The starting design is a 121-residue nanobody (VHH) that sits against a largely helical patch of its target, a biliverdin-producing heme oxygenase from Rhodospirillaceae.

Starting nanobody: QVQLVESGGGLVQPGGSLRLSCAASGFTFSTHAMTWVRQAPGKGPEWIATIYKDGHINYADSTKGRFTISRDNAKNTLYLQMTSLKPEDTALYYCARGSGLQKLLDGFKYRGPGTQVTVSS

Target: MTVHPDLTASSAAGDEAALSTPDDADRAGGDPVLMARLRAATRDVHDALHEHHALGDLLAPSLGARRYRHILECFDGFLAAAEREVLVPADGWFAANGFHRVSRRYDLARDLTDLREAGAAPPPEPAPERPPGGLGVAPGEGAALGVLYVVEGSRLGGRGLARHLGRALPRSSAMATRFLGSPGVDIGAHWRQVGALINTLGRDPARADAAVGAACAAFSALTAWFDEAP

Structure prediction before any mutation:
């Protein structure tokens, strides 16, 4: 039985269906570049996250504004931990290498404000600022690349979700899709810029190894967090 | 190697019932979300329902209340109980490993060949 072509298309973490690129663009001196390593190493943990029912609720026709607010608050807690523990300490290093990171939490804060002002029920309890047991990642340059991969890769595919939610949520809440939709961002170009940075700074083997470990740990932490705060 | 094989389709009169099965092999069935999709002639695929490893279920509005997804992890089998069938339910029905999120992003990595359901007088 042949697997359907759509089922075998590009599957980088959270990305849109990327056009295929030549395999030799993913190699330097016969070794895979860090982006290729990250994509391969995170495939199973990424798929496990995507099979979590908390994320499936984003597509459910019965999704209400209260459940959507809760899901966004969960993402915000994870991002707060990822940014505070790993990405913010590395922002100077990113900037020195031409990458000016914009916090993903800015759009989340605006979405959450809009949900509250549109009358979404207040959460019974705010989500924790970080996943249970912490992120599980020691800070450092390699970890920063791995966590950057996960956090910026979460933009991929989000526009399809944002369009769906704009139709599915009550109209008073339908504007709260900035986190998923990345308005004003050329997602393809942004992702290529992130990939170029990661490949350039990931040439050091110890840094690359740390990045791979950190990306896997970040995906696993987010999945474990949803398992404990469904 | 992942395999999914559907059965239980056929010809049924409007108002009738059918129970579809999907036999799974080549992976640990109990740890994966499983999905039913249908595709009518000349139309795109339509998500019907997903059942998650913890038993959580999401249904599409079009079939809610008439279709019931279930799983038997001991038998590695996914089910779709269909009732009150209408001519509009005529389609190829297939199971897939994964959730509706994976369908949205890039389709399902693993799906079966499908079983035909035809609702006609």

Residues are numbered sequentially along each chain, not by an antibody scheme. The binder's CDR1 loop meets target Glu51, CDR2 lies along the stretch from Glu51 to Ala60, and the framework touches Pro61. CDR3 sets leucines against a mostly hydrophobic surface that includes target Leu55, Leu59 and Leu161. All structures and outcomes here are computed, with each verdict coming from a modelled interface rather than an experiment.

Each mutant makes one change to the parent, the best design so far.

What happens when binder Gly107, in CDR3, changes to Ala?

Prediction: The calculation disfavors this mutant. Neither residue keeps a contact with the target, yet the nanobody shifts its position. Glycine may allow a loop shape that alanine resists, but the contacts offer no direct explanation.

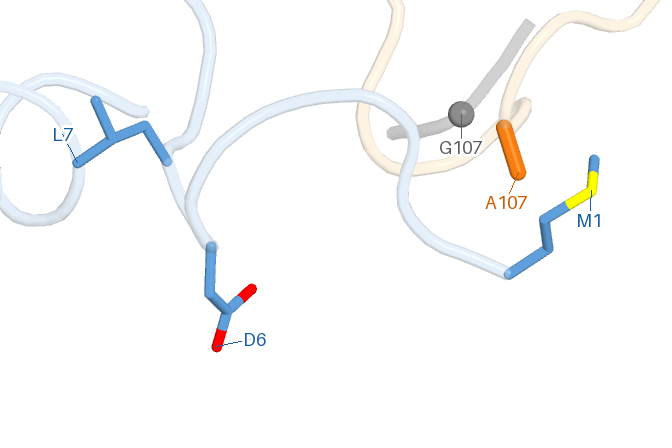
Gly107 to Ala near target Met1, Asp6 and Leu7, with the old residue gray, the new one orange and the target's residues blue. Each close-up shows one of several predicted models, with close polar atoms joined by dashes; the discussion ignores those that don't recur across predictions.

What about Asp54 to Tyr, in the binder's CDR2?

Prediction: Predicted affinity is essentially unchanged, and the parent stays. Asp54 forms a hydrogen bond with target His53, whereas tyrosine finds no lasting partner. That bond appears to contribute little, as is common when water competes for the same polar groups.

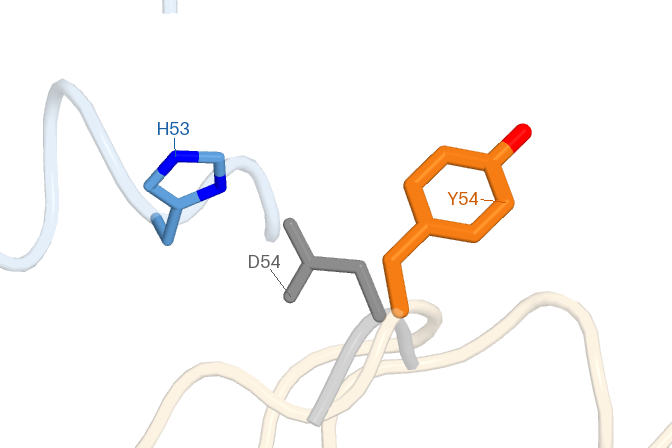
Asp54 to Tyr, shown with target His53.

How does the binder respond to His32 to Tyr in CDR1?

Prediction: This mutant is far inferior by the score. His32 rests against target Glu51 and hydrogen-bonds to it, but with tyrosine the complex cannot be modelled reliably. The longer side chain may not fit where histidine meets the carboxylate, though there is no trustworthy structure to check.

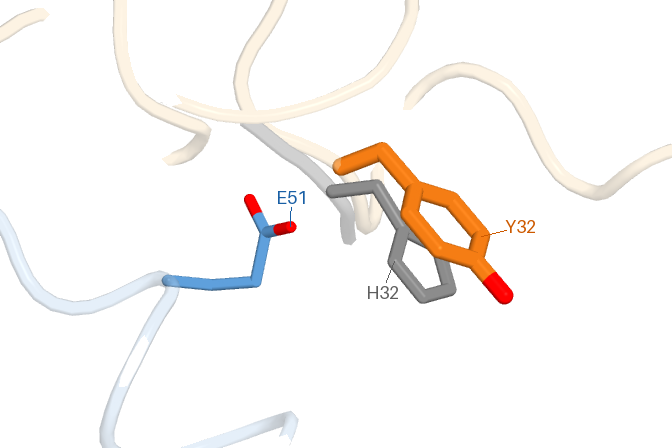
His32 to Tyr, shown with target Glu51.

What does Asp106 to Val do in the binder's CDR3?

Prediction: Predicted affinity falls. Neither side chain consistently touches the target, but the binder moves and its Leu101 loses contact with target His50. Replacing a charged residue with a branched, nonpolar one may disturb how the loop presents its other side chains.

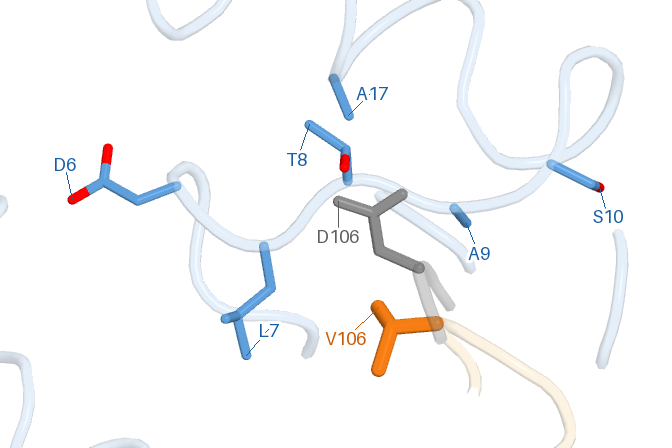
Asp106 to Val, with target Asp6 through Ala9, Ser10 and Ala17.

What if binder Gly100, also in CDR3, changes to Asn?

Prediction: The calculation favors the change, and this mutant becomes the parent. Glycine only grazes target Leu59, while asparagine settles against it as the binder adjusts its position. The added side chain probably fills space that glycine leaves empty.

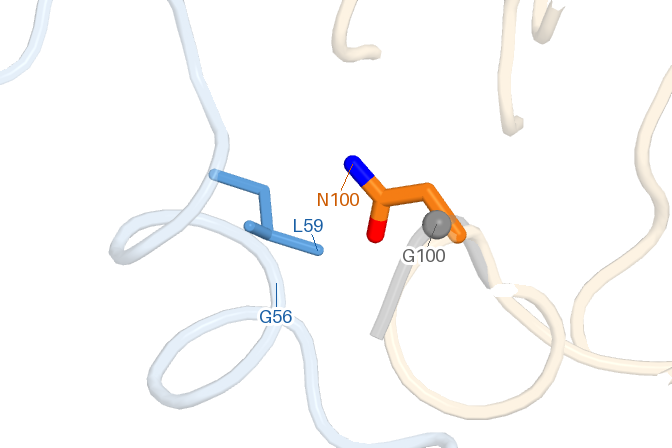
Gly100 to Asn, with target Gly56 and Leu59.

Next door in the binder, how does Ser99 to His fare?

Prediction: Predicted affinity falls sharply. Serine's hydrogen bond to the backbone of target His50 gives way to histidine leaning on target Glu51. The binder shifts, its Leu101 loses His50, and its Gln102 loses both His50 and Glu51. A ring seems too bulky for a spot where a small hydroxyl reaches the target's main chain.

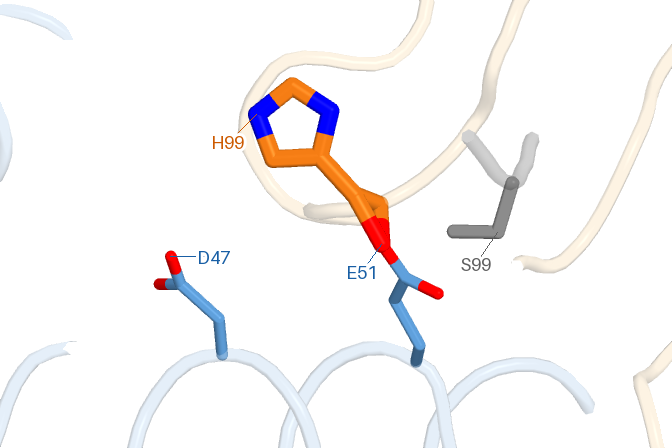
Ser99 to His, with target Asp47 and Glu51 and the parent overlaid on the mutant's pose.

What follows from Leu101 to Gln in the binder's CDR3?

Prediction: By the score, the mutant is inferior. In the parent, Leu101 nestles among target Met1, His50, Leu55, Leu59 and Leu161. Glutamine keeps Leu55 and hydrogen-bonds to His50, but gives up the rest. The accompanying shift also separates binder Lys109 from the similarly charged target Arg43. Apparently neither that relief nor the new bond repays the lost hydrophobic packing.

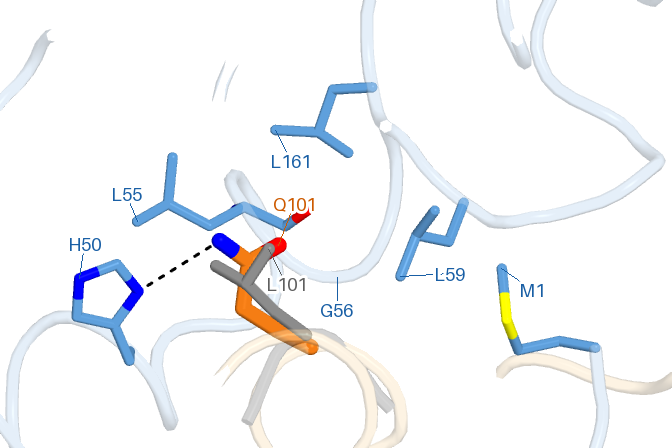
Leu101 to Gln, with target Met1, His50, Leu55, Gly56, Leu59 and Leu161.

Further along the same loop, what does Leu104 to Phe do?

Prediction: Predicted affinity rises, and Phe104 joins Asn100 in the parent. Leucine touches target Leu59 and Leu161. Phenylalanine keeps both and extends to Gly160 and His164, suggesting that its broad ring covers this helical surface more fully.

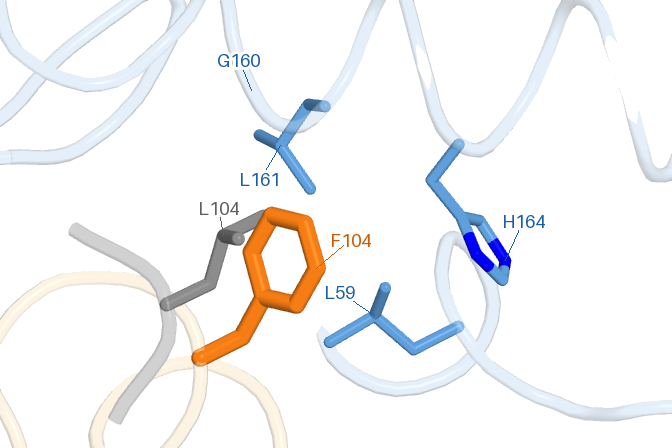
Leu104 to Phe, with target Leu59, Gly160, Leu161 and His164.

Back in the binder's CDR2, what is the effect of His56 to Ser?

Prediction: The change is strongly disfavored by the calculation. His56 lies against target His53 and hydrogen-bonds to target Asp57, while serine retains only His53. As the binder shifts, its Asn58 also loses a hydrogen bond to Asp57, and its framework residues Trp47 and Asp61 leave target Pro61. Histidine's reach may hold this whole side of the interface in place.

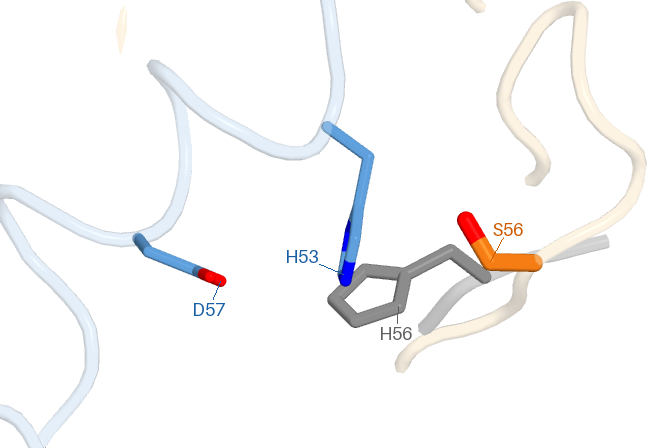
His56 to Ser, with target His53 and Asp57.

What happens with Lys103 to Leu in the binder's CDR3?

Prediction: The mutant is superior by the score, so Leu103 is carried forward too. Lysine has no stable partner, whereas leucine meets Val3 near the target's N terminus. The gain plausibly comes from offering that valine a nonpolar neighbor in place of a flexible, charged one.

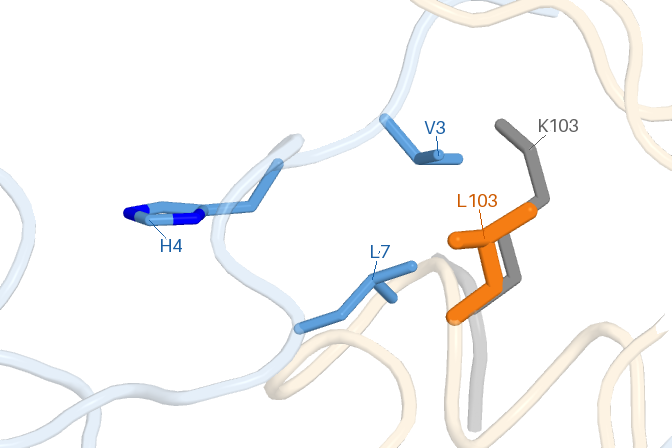
Lys103 to Leu, with target Val3, His4 and Leu7.

How does Tyr52 to Asn play out in the binder's CDR2?

Prediction: There is a fall in predicted affinity. Tyrosine spreads across target Glu51, His52 and His53, but asparagine reaches only His53. Binder Asp54 also loses its hydrogen bond to His53, while binder Ser99 gains a contact with Glu51. The missing ring surface is the likeliest cost.

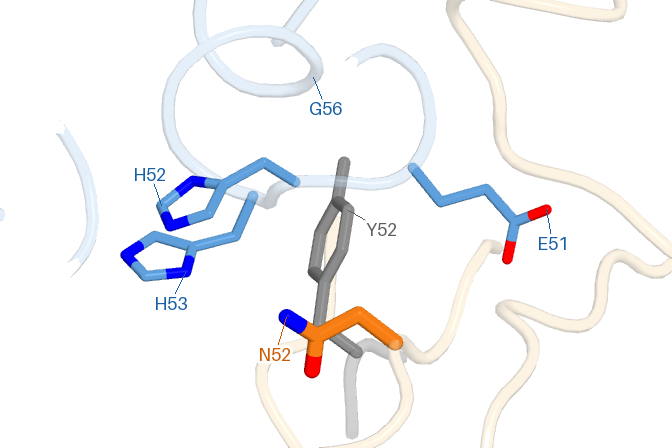
Tyr52 to Asn, with target Glu51, His52, His53 and Gly56.

And what if binder Tyr52 changes to Phe?

Prediction: The calculation has no clear preference, so tyrosine stays. Phenylalanine preserves the contacts with target Glu51, His52 and His53 and adds Gly56. Taken with the asparagine mutant, this suggests that the aromatic ring matters and the hydroxyl is dispensable.

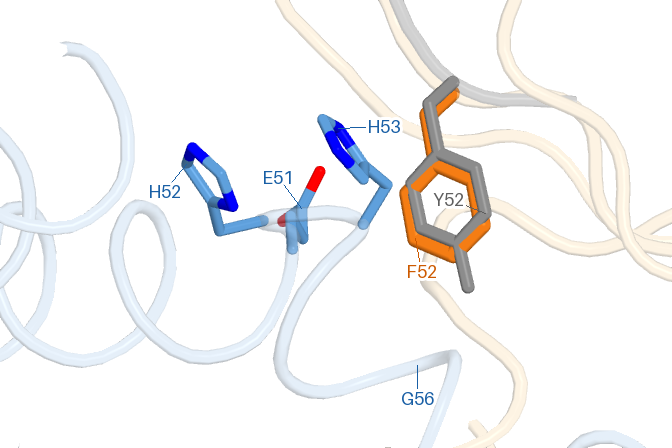
Tyr52 to Phe, with target Glu51, His52, His53 and Gly56.

What comes of Asp54 to Ser in the same loop?

Prediction: Mutant and parent are about level by the score, and the change is not kept. Serine hydrogen-bonds to target His53 as aspartate does, although the binder repositions. A negative charge seems unnecessary here.

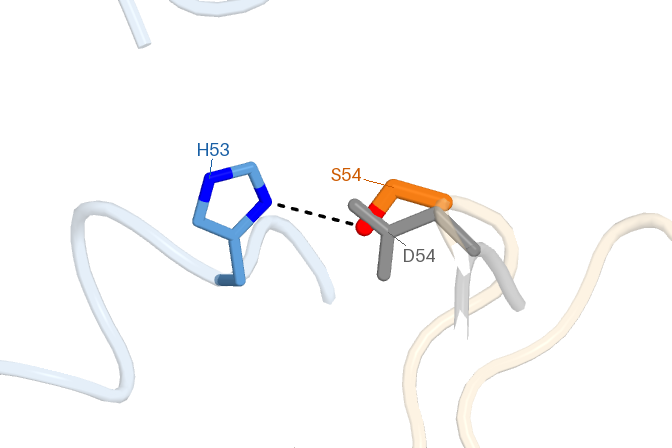
Asp54 to Ser, shown with target His53.

How about changing binder Asp54 to His?

Prediction: Predicted affinity holds about steady, leaving Asp54 in place. Histidine drops the hydrogen bond to target His53 and makes no persistent contact of its own. As with tyrosine at this position, losing the bond has no evident cost.

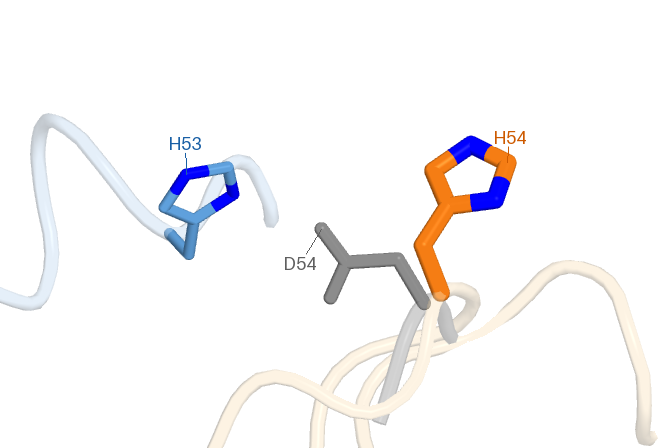
Asp54 to His, shown with target His53.

What does Lys109 to Tyr do in the binder's CDR3?

Prediction: The change is neither favored nor disfavored by the calculation, and the parent stands. Lys109 lies near target Arg43 in the starting design, but it has no regular target contact in the current parent. Tyrosine has none either, so there seems to be little to gain or lose.

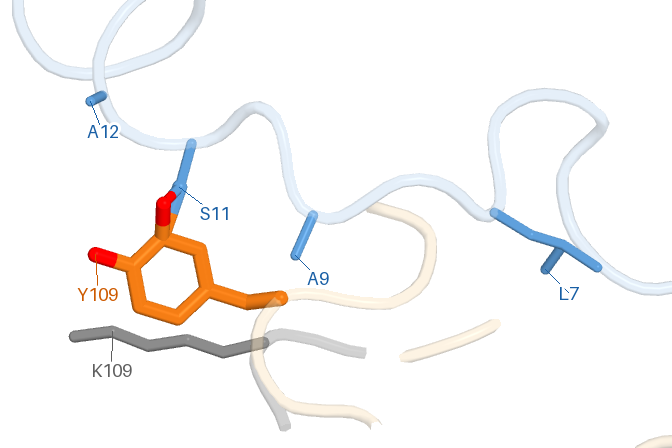
Lys109 to Tyr, with target Leu7, Ala9, Ser11 and Ala12.

The best design overall combines Gly100 to Asn, Lys103 to Leu and Leu104 to Phe, all in CDR3. It is far superior to the start by the score, and its interface is modelled with confidence. In this complex, binder Asn100 lies against target Gly56 and hydrogen-bonds to its backbone, instead of resting on Leu59 as it does when first introduced.

Final nanobody: QVQLVESGGGLVQPGGSLRLSCAASGFTFSTHAMTWVRQAPGKGPEWIATIYKDGHINYADSTKGRFTISRDNAKNTLYLQMTSLKPEDTALYYCARGSNLQLFLDGFKYRGPGTQVTVSS

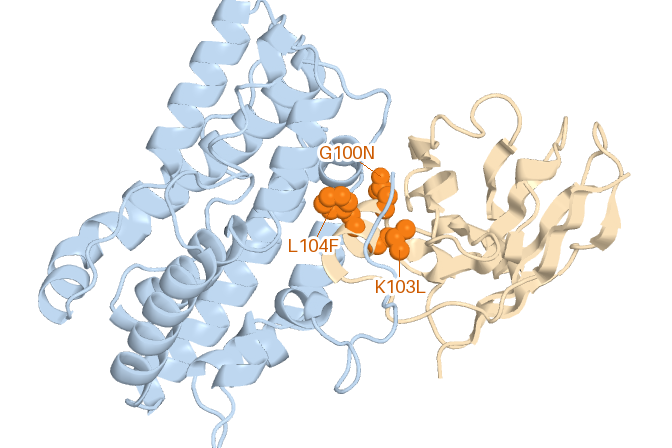
The whole final complex, with the target pale blue, the binder pale orange and the side chains that differ from the start as orange spheres.

Against this target, the predictions favor a binder that pairs well-fitted polar contacts with broad hydrophobic packing. On the polar side, they favor histidine at binder position 32 for target Glu51, histidine at 56 for target Asp57, and a small serine at 99 for the backbone of target His50. Binder position 52 calls for an aromatic ring across target Glu51 to His53, and 100 does better with asparagine than glycine. On the hydrophobic side, they favor binder Leu101 among target Leu55, Leu59 and Leu161, binder Phe104 reaching target Gly160 and His164, and binder Leu103 beside target Val3.

Binder positions 54 and 109 tolerate the replacements tried. The changes to avoid most, by the calculation, are bulkier side chains such as tyrosine at 32 or histidine at 99, and a short serine at 56. It also disfavors a polar amide at 52 or 101, and replacing Asp106 with valine or Gly107 with alanine, two positions that seem to support the interface without steadily touching the target.